Mutating a nanobody against a DUF1636 protein

The target is a DUF1636 domain-containing protein from Alphaproteobacteria, possibly one domain of a longer chain: MTAACMQGCTRSVALSVRAPGKMAYLFGETGIADVVDIVTFIEMYSASPDGDLADARPLGQLRFKAIARIPA

The starting binder is a nanobody: QVQLQESGGGLVQAGGSLRLSCAASGGTVSDYTMAWFRQAPGKAREFAAGITASGSTIDYEDSVKGRFTISRDNAKNTMYLQMNSLKPEDTAVYYCAANSWEIKPLIRSEDFYRYWGKGTQVTVSS

Computed backbone of the complex, before any changes:
Amino acid sequence: MTAACMQGCTRSVALSVRAPGKMAYLFGETGIADVVDIVTFIEMYSASPDGDLADARPLGQLRFKAIARIPA
Amino acid sequence: QVQLQESGGGLVQAGGSLRLSCAASGGTVSDYTMAWFRQAPGKAREFAAGITASGSTIDYEDSVKGRFTISRDNAKNTMYLQMNSLKPEDTAVYYCAANSWEIKPLIRSEDFYRYWGKGTQVTVSS
């Protein structure tokens, strides 16, 4: 799992999440307020064989911050 | 899992108006980026109008802009498409579609949308 441009760059950061054989996700404008939802995302993503998370509703505001979803 | 059901289609003369409804169950319309697609006879299914889950973006295909208006009524858990100044080329099966992700700008590709209604026929006679 790879993250690019972590906290400390600005108040807002870009977050990239990927794994071999799984859909990749890019989020923008994430910050401290998103930490709980990011943890939930990582748990769901880790449990998903293809990384395609069909139901984003458990992710709260994070689901509004997706910039891209990239098929494996 | 949200389920979508369109209604309000029918036969109308050119210049007339129709309002399509997309009733949702098993989910709340404001949790989903939603869109109307249409498929004319012999053609691919095409984006017509969409609204993001947050309501921050509404987007229209150029040929319907100014004539069609997308809206939601959260109390009735329903999305609408008001279609005015209808033309014979608007004849199509209209589908409502949804995805719980919101990506900006609003995605027009049908491959993004995960949940689909069965469609409602709109026929515009000359």

Residues are numbered sequentially along each chain, without an antibody numbering scheme. All structures and binding effects here are computed predictions, and none is a laboratory measurement.

The site on the target combines a loop from Asp52 to Ala56, the helical residues Arg57, Leu59, Arg63 and Phe64, and a stretch from Ala66 to Arg69, with Tyr25, Phe27 and Phe41 alongside. It offers hydrophobic surface together with arginines and aspartates. The nanobody meets it through two of its binding loops, CDR1 and CDR3. Each round tries a mutation on the best design so far, which we call the reference.

We begin with Y32T. In CDR1, the binder's Tyr32 lies against the target's Arg57 and hydrogen bonds to it. The Y32T variant is predicted to bind the target far worse. No reliable bound structure emerges. Threonine keeps a hydroxyl but has neither the reach nor the flat ring of tyrosine, and that ring may matter both for meeting the target and for supporting the binder's own loops.

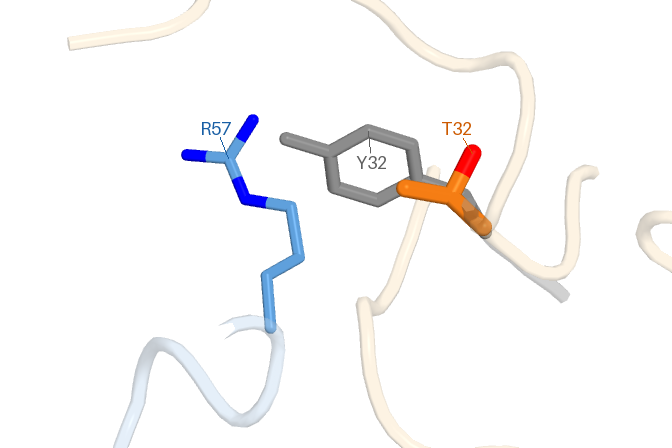
Y32T beside the target's Arg57, with the old side chain in gray, the new one in orange and target residues in blue. The close-ups each come from a single predicted structure, whose polar contacts are dashed; only those that persist from model to model count as bonds in the text.

Next comes S54Q in CDR2, where the binder's Ser54 has no consistent contact with the target. If S54Q is introduced, binding is predicted to stay about the same. The longer glutamine reaches the target's Phe64, but this peripheral contact apparently adds little. Serine stays.

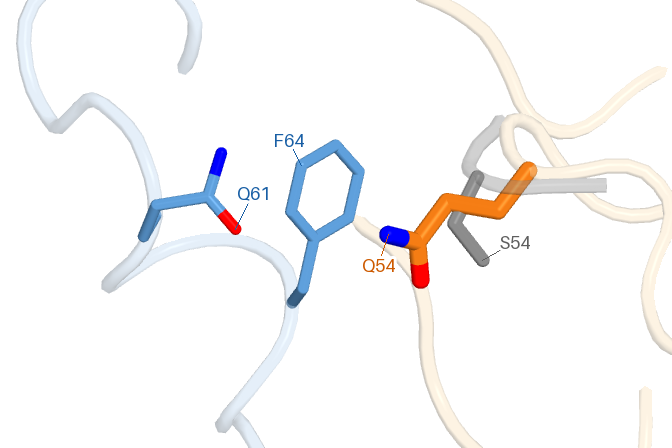
S54Q with the target's Gln61 and Phe64.

N99V changes a CDR3 asparagine that only grazes the target's Ala54. Make this mutation and predicted binding goes down. The variant cannot be placed on the target with confidence. So faint an original contact hardly explains the loss, but a branched, nonpolar side chain may be a poor match for a spot that prefers a polar one.

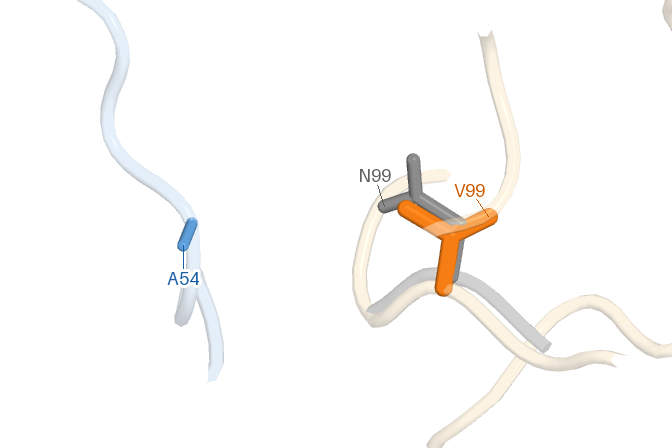
N99V next to the target's Ala54.

W101N replaces the binder's Trp101, which nestles among the target's Tyr25, Phe27, Phe41, Ala56, Leu59, Arg63, Ala66 and Arg69 and hydrogen bonds to the backbone of Leu53. Modelled against the target, W101N shows a large loss in affinity. Its docking is uncertain. Tryptophan can fill a hydrophobic pocket while donating a hydrogen bond from its ring, and a small, polar asparagine would presumably leave most of that pocket empty.

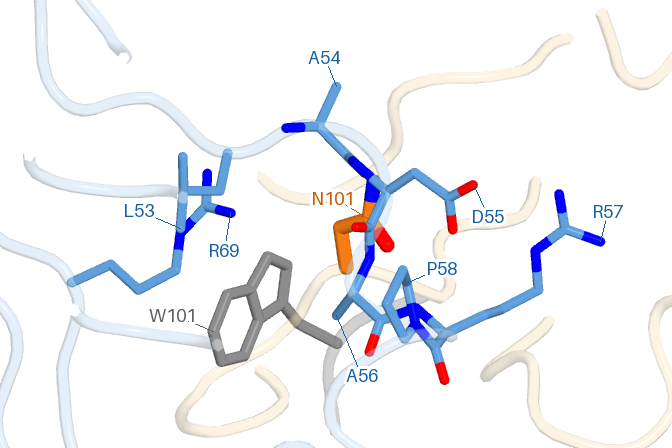
W101N, laid onto the earlier design's pose, with the target's Leu53 through Pro58 and Arg69.

R114M alters another CDR3 residue. The binder's Arg114 forms a salt bridge with the target's Asp52 and rests on Ala54. In the prediction, the change seems to hurt. Methionine still rests on Ala54 but has no charge to offer Asp52, so the missing salt bridge is the likely cost.

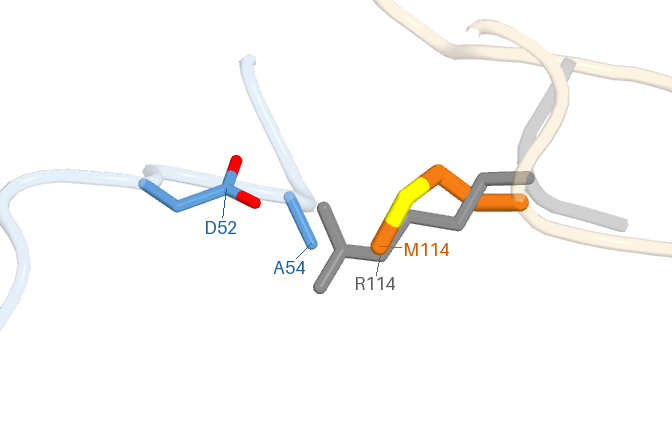
R114M with the target's Asp52 and Ala54.

I103L swaps the binder's Ile103, which sits against the target's Ala66 and Arg69, for its isomer. For I103L, computed binding holds steady. Leucine keeps those contacts and also touches Ala68, which suggests that this patch accepts either shape of hydrophobic side chain. The reference keeps isoleucine.

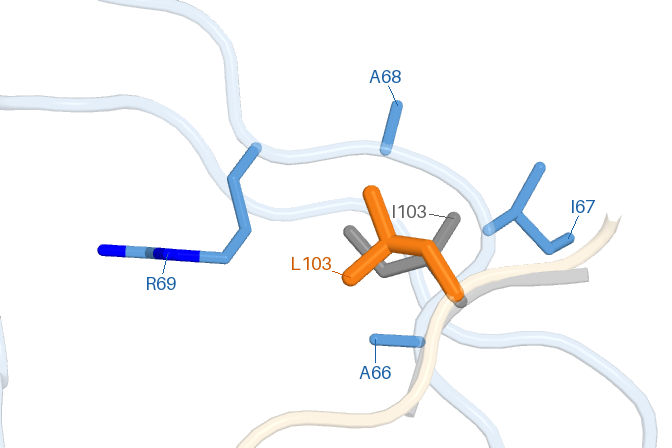
I103L with the target's Ala66, Ile67, Ala68 and Arg69.

S54A returns to the CDR2 serine, which has no regular partner on the target. The S54A variant is expected to bind about equally well. Alanine finds no partner either, and it is not adopted. With serine, glutamine and alanine faring alike, the position looks tolerant.

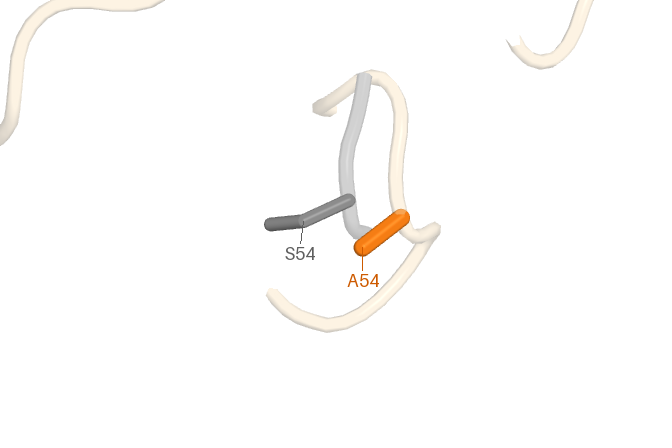
S54A, with no target residue close enough to be drawn.

E102V changes the binder's Glu102, which leans on the target's Phe64 and makes a backbone-to-backbone hydrogen bond with Arg63. With E102V in place, binding is expected to weaken. The model gives no trustworthy arrangement of the complex. Valine could in principle make the same backbone bond, but it branches close to the main chain and may disturb the loop right beside Trp101. Losing a negative charge near the target's arginines could also contribute.

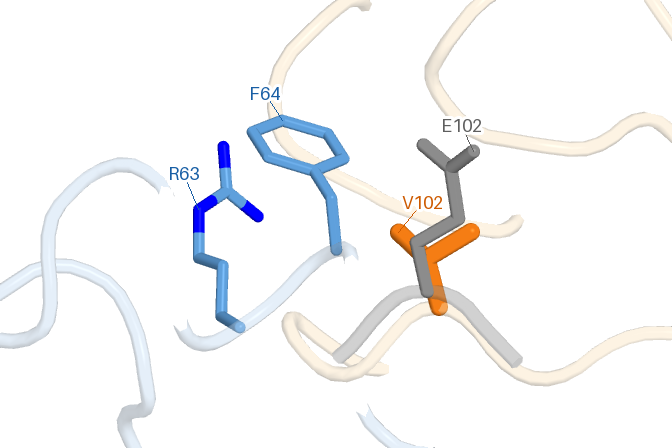
E102V with the target's Arg63 and Phe64.

D31S is in CDR1, where the binder's Asp31 touches the target's Arg57 and forms a salt bridge with Arg63. If you make D31S, predicted binding drops. Ser31 has a backbone hydrogen bond to Arg63, but the salt bridge and the Arg57 contact are gone. An acidic side chain seems to suit this place between arginines. The starting design is still the reference.

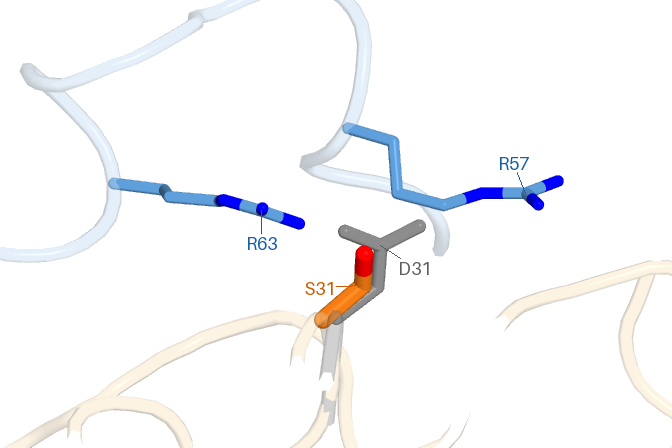
D31S with the target's Arg57 and Arg63.

N99D revisits the binder's Asn99, with its glancing contact on the target's Ala54. The computed result for N99D is a gain in affinity. Asp99 forms a salt bridge with the target's Arg69, and the binder's Phe112 now also lies against Arg69 and hydrogen bonds to it through the backbone. Aspartate has nearly the shape of asparagine, so it probably adds a complementary charge without upsetting the loop, where valine offered neither that shape nor the charge. This variant becomes the reference.

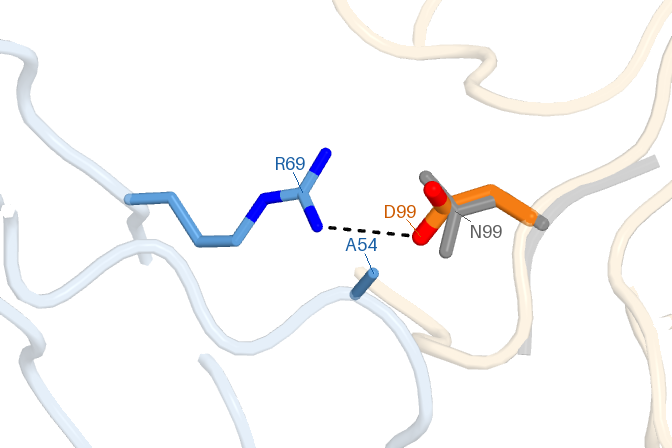
N99D with the target's Ala54 and Arg69.

S100Y changes the next residue along. The binder's Ser100 hydrogen bonds to the backbone of the target's Ala54 and Ala56 and touches Asp55 and Ala56. The S100Y change seems to help greatly in the model. Tyr100 lies across Ala54, Asp55 and Arg57, hydrogen bonds to Arg57, and makes a backbone hydrogen bond to Arg63. CDR1 changes partners too: Asp31 moves its salt bridge from Arg63 to Arg57, and Tyr32 gives up its hold on Arg57. The broad ring likely covers this surface better than serine can, outweighing the bonds that are lost. The reference now carries N99D and S100Y.

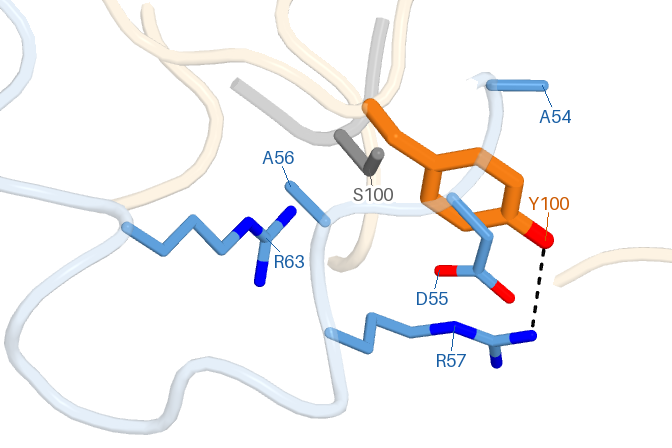
S100Y with the target's Ala54, Asp55, Ala56, Arg57 and Arg63.

K104R exchanges one positive side chain for another at the binder's Lys104, which just brushes the target's Phe64 and Ala66. For K104R, predicted binding is lower. Arginine brushes the same residues, along with Ile67. These faint contacts do not account for the decline, and lysine stays.

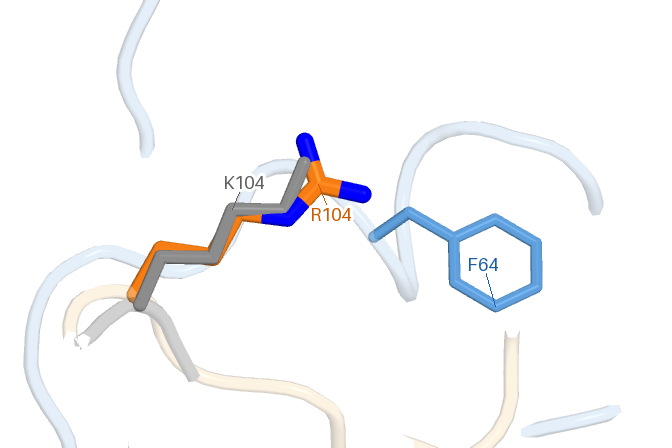
K104R near the target's Phe64.

L106R puts a charge in place of the binder's Leu106, a CDR3 residue with no lasting target contact. The L106R variant is predicted to bind better. Arg106 makes no lasting contact either, and the one difference noted at the interface is that the binder's Trp101 no longer touches the target's Phe41. The contacts leave the gain unexplained, though an indirect effect on the loop is possible. L106R joins the reference.

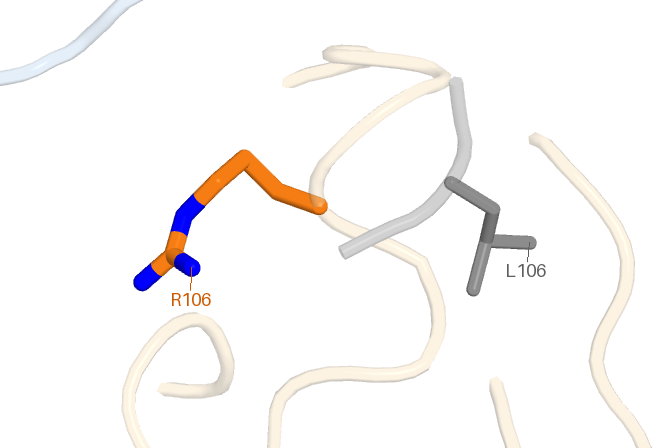
L106R, with no target residue near enough to be shown.

Y100S restores the original serine in this newer background, removing the tyrosine that covers the target's Ala54, Asp55 and Arg57 and hydrogen bonds to Arg57 and Arg63. If Y100S is introduced, binding is predicted to weaken. Serine keeps the backbone bond to Arg63, touches Ala56 and regains its bonds to the backbone of Ala54 and Ala56. The binder's Asp31 returns from Arg57 to Arg63, and Tyr32 takes hold of Arg57 again. The reversal supports the idea that residue 100 sets how CDR1 meets the arginines, and that the tyrosine arrangement is the more favorable. Tyr100 is kept.

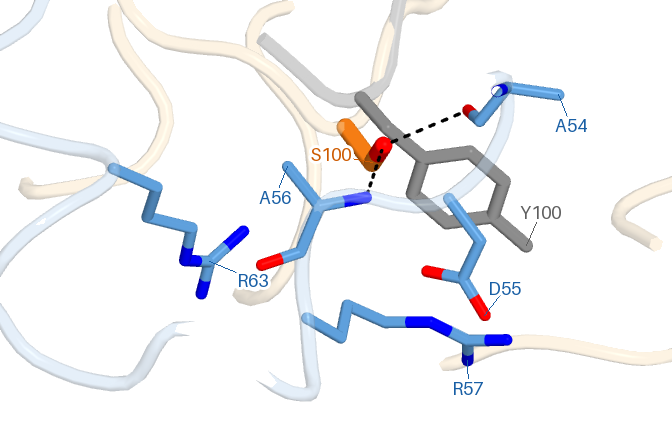
Y100S with the target's Ala54 through Arg57 and Arg63.

Y32R tests the binder's Tyr32 again, now that it only skims the target's Arg63. Make Y32R and predicted binding falls sharply. The model cannot settle on a bound position. A positive charge near the target's arginines may be unwelcome, but neutral threonine was also very costly here. The shared explanation may be the missing ring, which could shape the binder's loops even when it has little contact with the target.

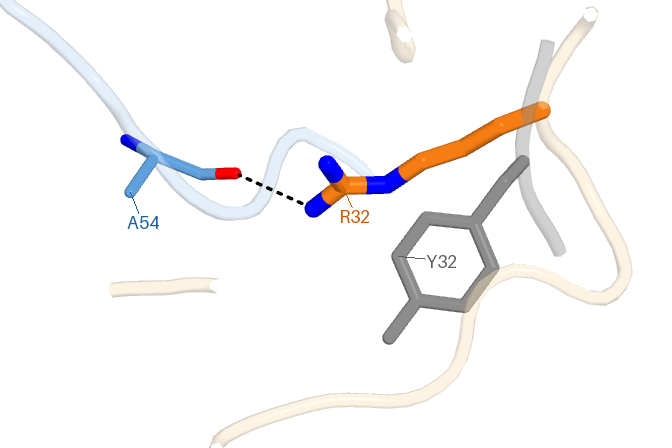
Y32R with the target's Ala54.

A53D places an acid in CDR2, where the binder's Ala53 lies just within reach of the target's Arg63. Modelled against the target, A53D gives a large loss in affinity. Asp53 does form a salt bridge with Arg63 and touches Phe64, while the binder's Ser54 loses the Phe64 contact it has in the current reference. Those contacts alone do not explain so large a drop. Perhaps the carboxylate crowds the space or pays too much to shed water beside an aromatic ring. Alanine stays.

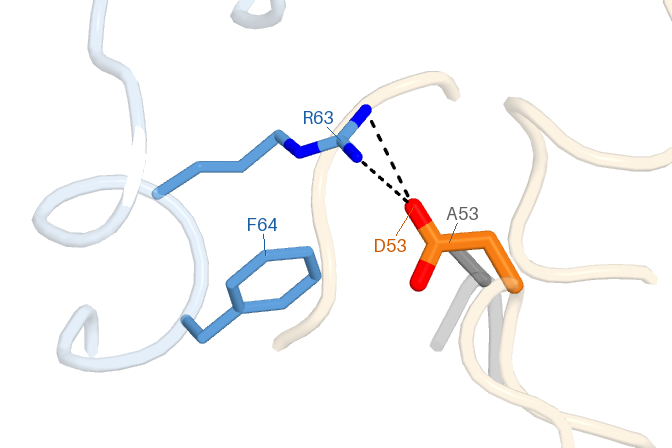
A53D with the target's Arg63 and Phe64.

The best design overall carries N99D, S100Y and L106R. It is predicted to bind far better than the starting nanobody, and its interface is modelled with confidence.

Its sequence is: QVQLQESGGGLVQAGGSLRLSCAASGGTVSDYTMAWFRQAPGKAREFAAGITASGSTIDYEDSVKGRFTISRDNAKNTMYLQMNSLKPEDTAVYYCAADYWEIKPRIRSEDFYRYWGKGTQVTVSS

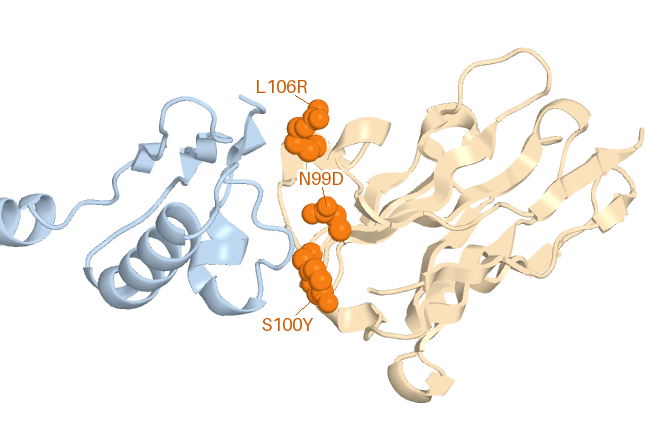
The final complex, with the target in pale blue, the binder in pale orange and the side chains that differ from the start as orange spheres.

For this target, the predictions favor a binder built around CDR3. Position 101 wants tryptophan to fill the pocket lined by the target's Tyr25, Phe27, Ala56, Leu59, Ala66 and Arg69. Position 100 does best with tyrosine against the target's Ala54, Asp55 and Arg57. Glutamate is preferred to valine at 102, beside the target's Phe64, and either isoleucine or leucine suits 103, along the target's Ala66 to Arg69. Around this core, the model rewards matched charges: the binder's Asp99 with the target's Arg69, Asp31 with Arg57, and Arg114 with Asp52, even though Arg114 also sits near the like-charged Arg69.

Away from the main contacts, the predictions favor keeping tyrosine at binder position 32, alanine at 53 and lysine at 104, and they prefer arginine to leucine at 106, while 54 is permissive. They argue against shrinking the aromatic residues at 32, 100 and 101, putting valine at 99 or 102, or removing the paired charges. They also caution against adding an acid simply because a target arginine is nearby, since aspartate makes a salt bridge at both 99 and 53, yet is predicted to help at the first and do serious harm at the second.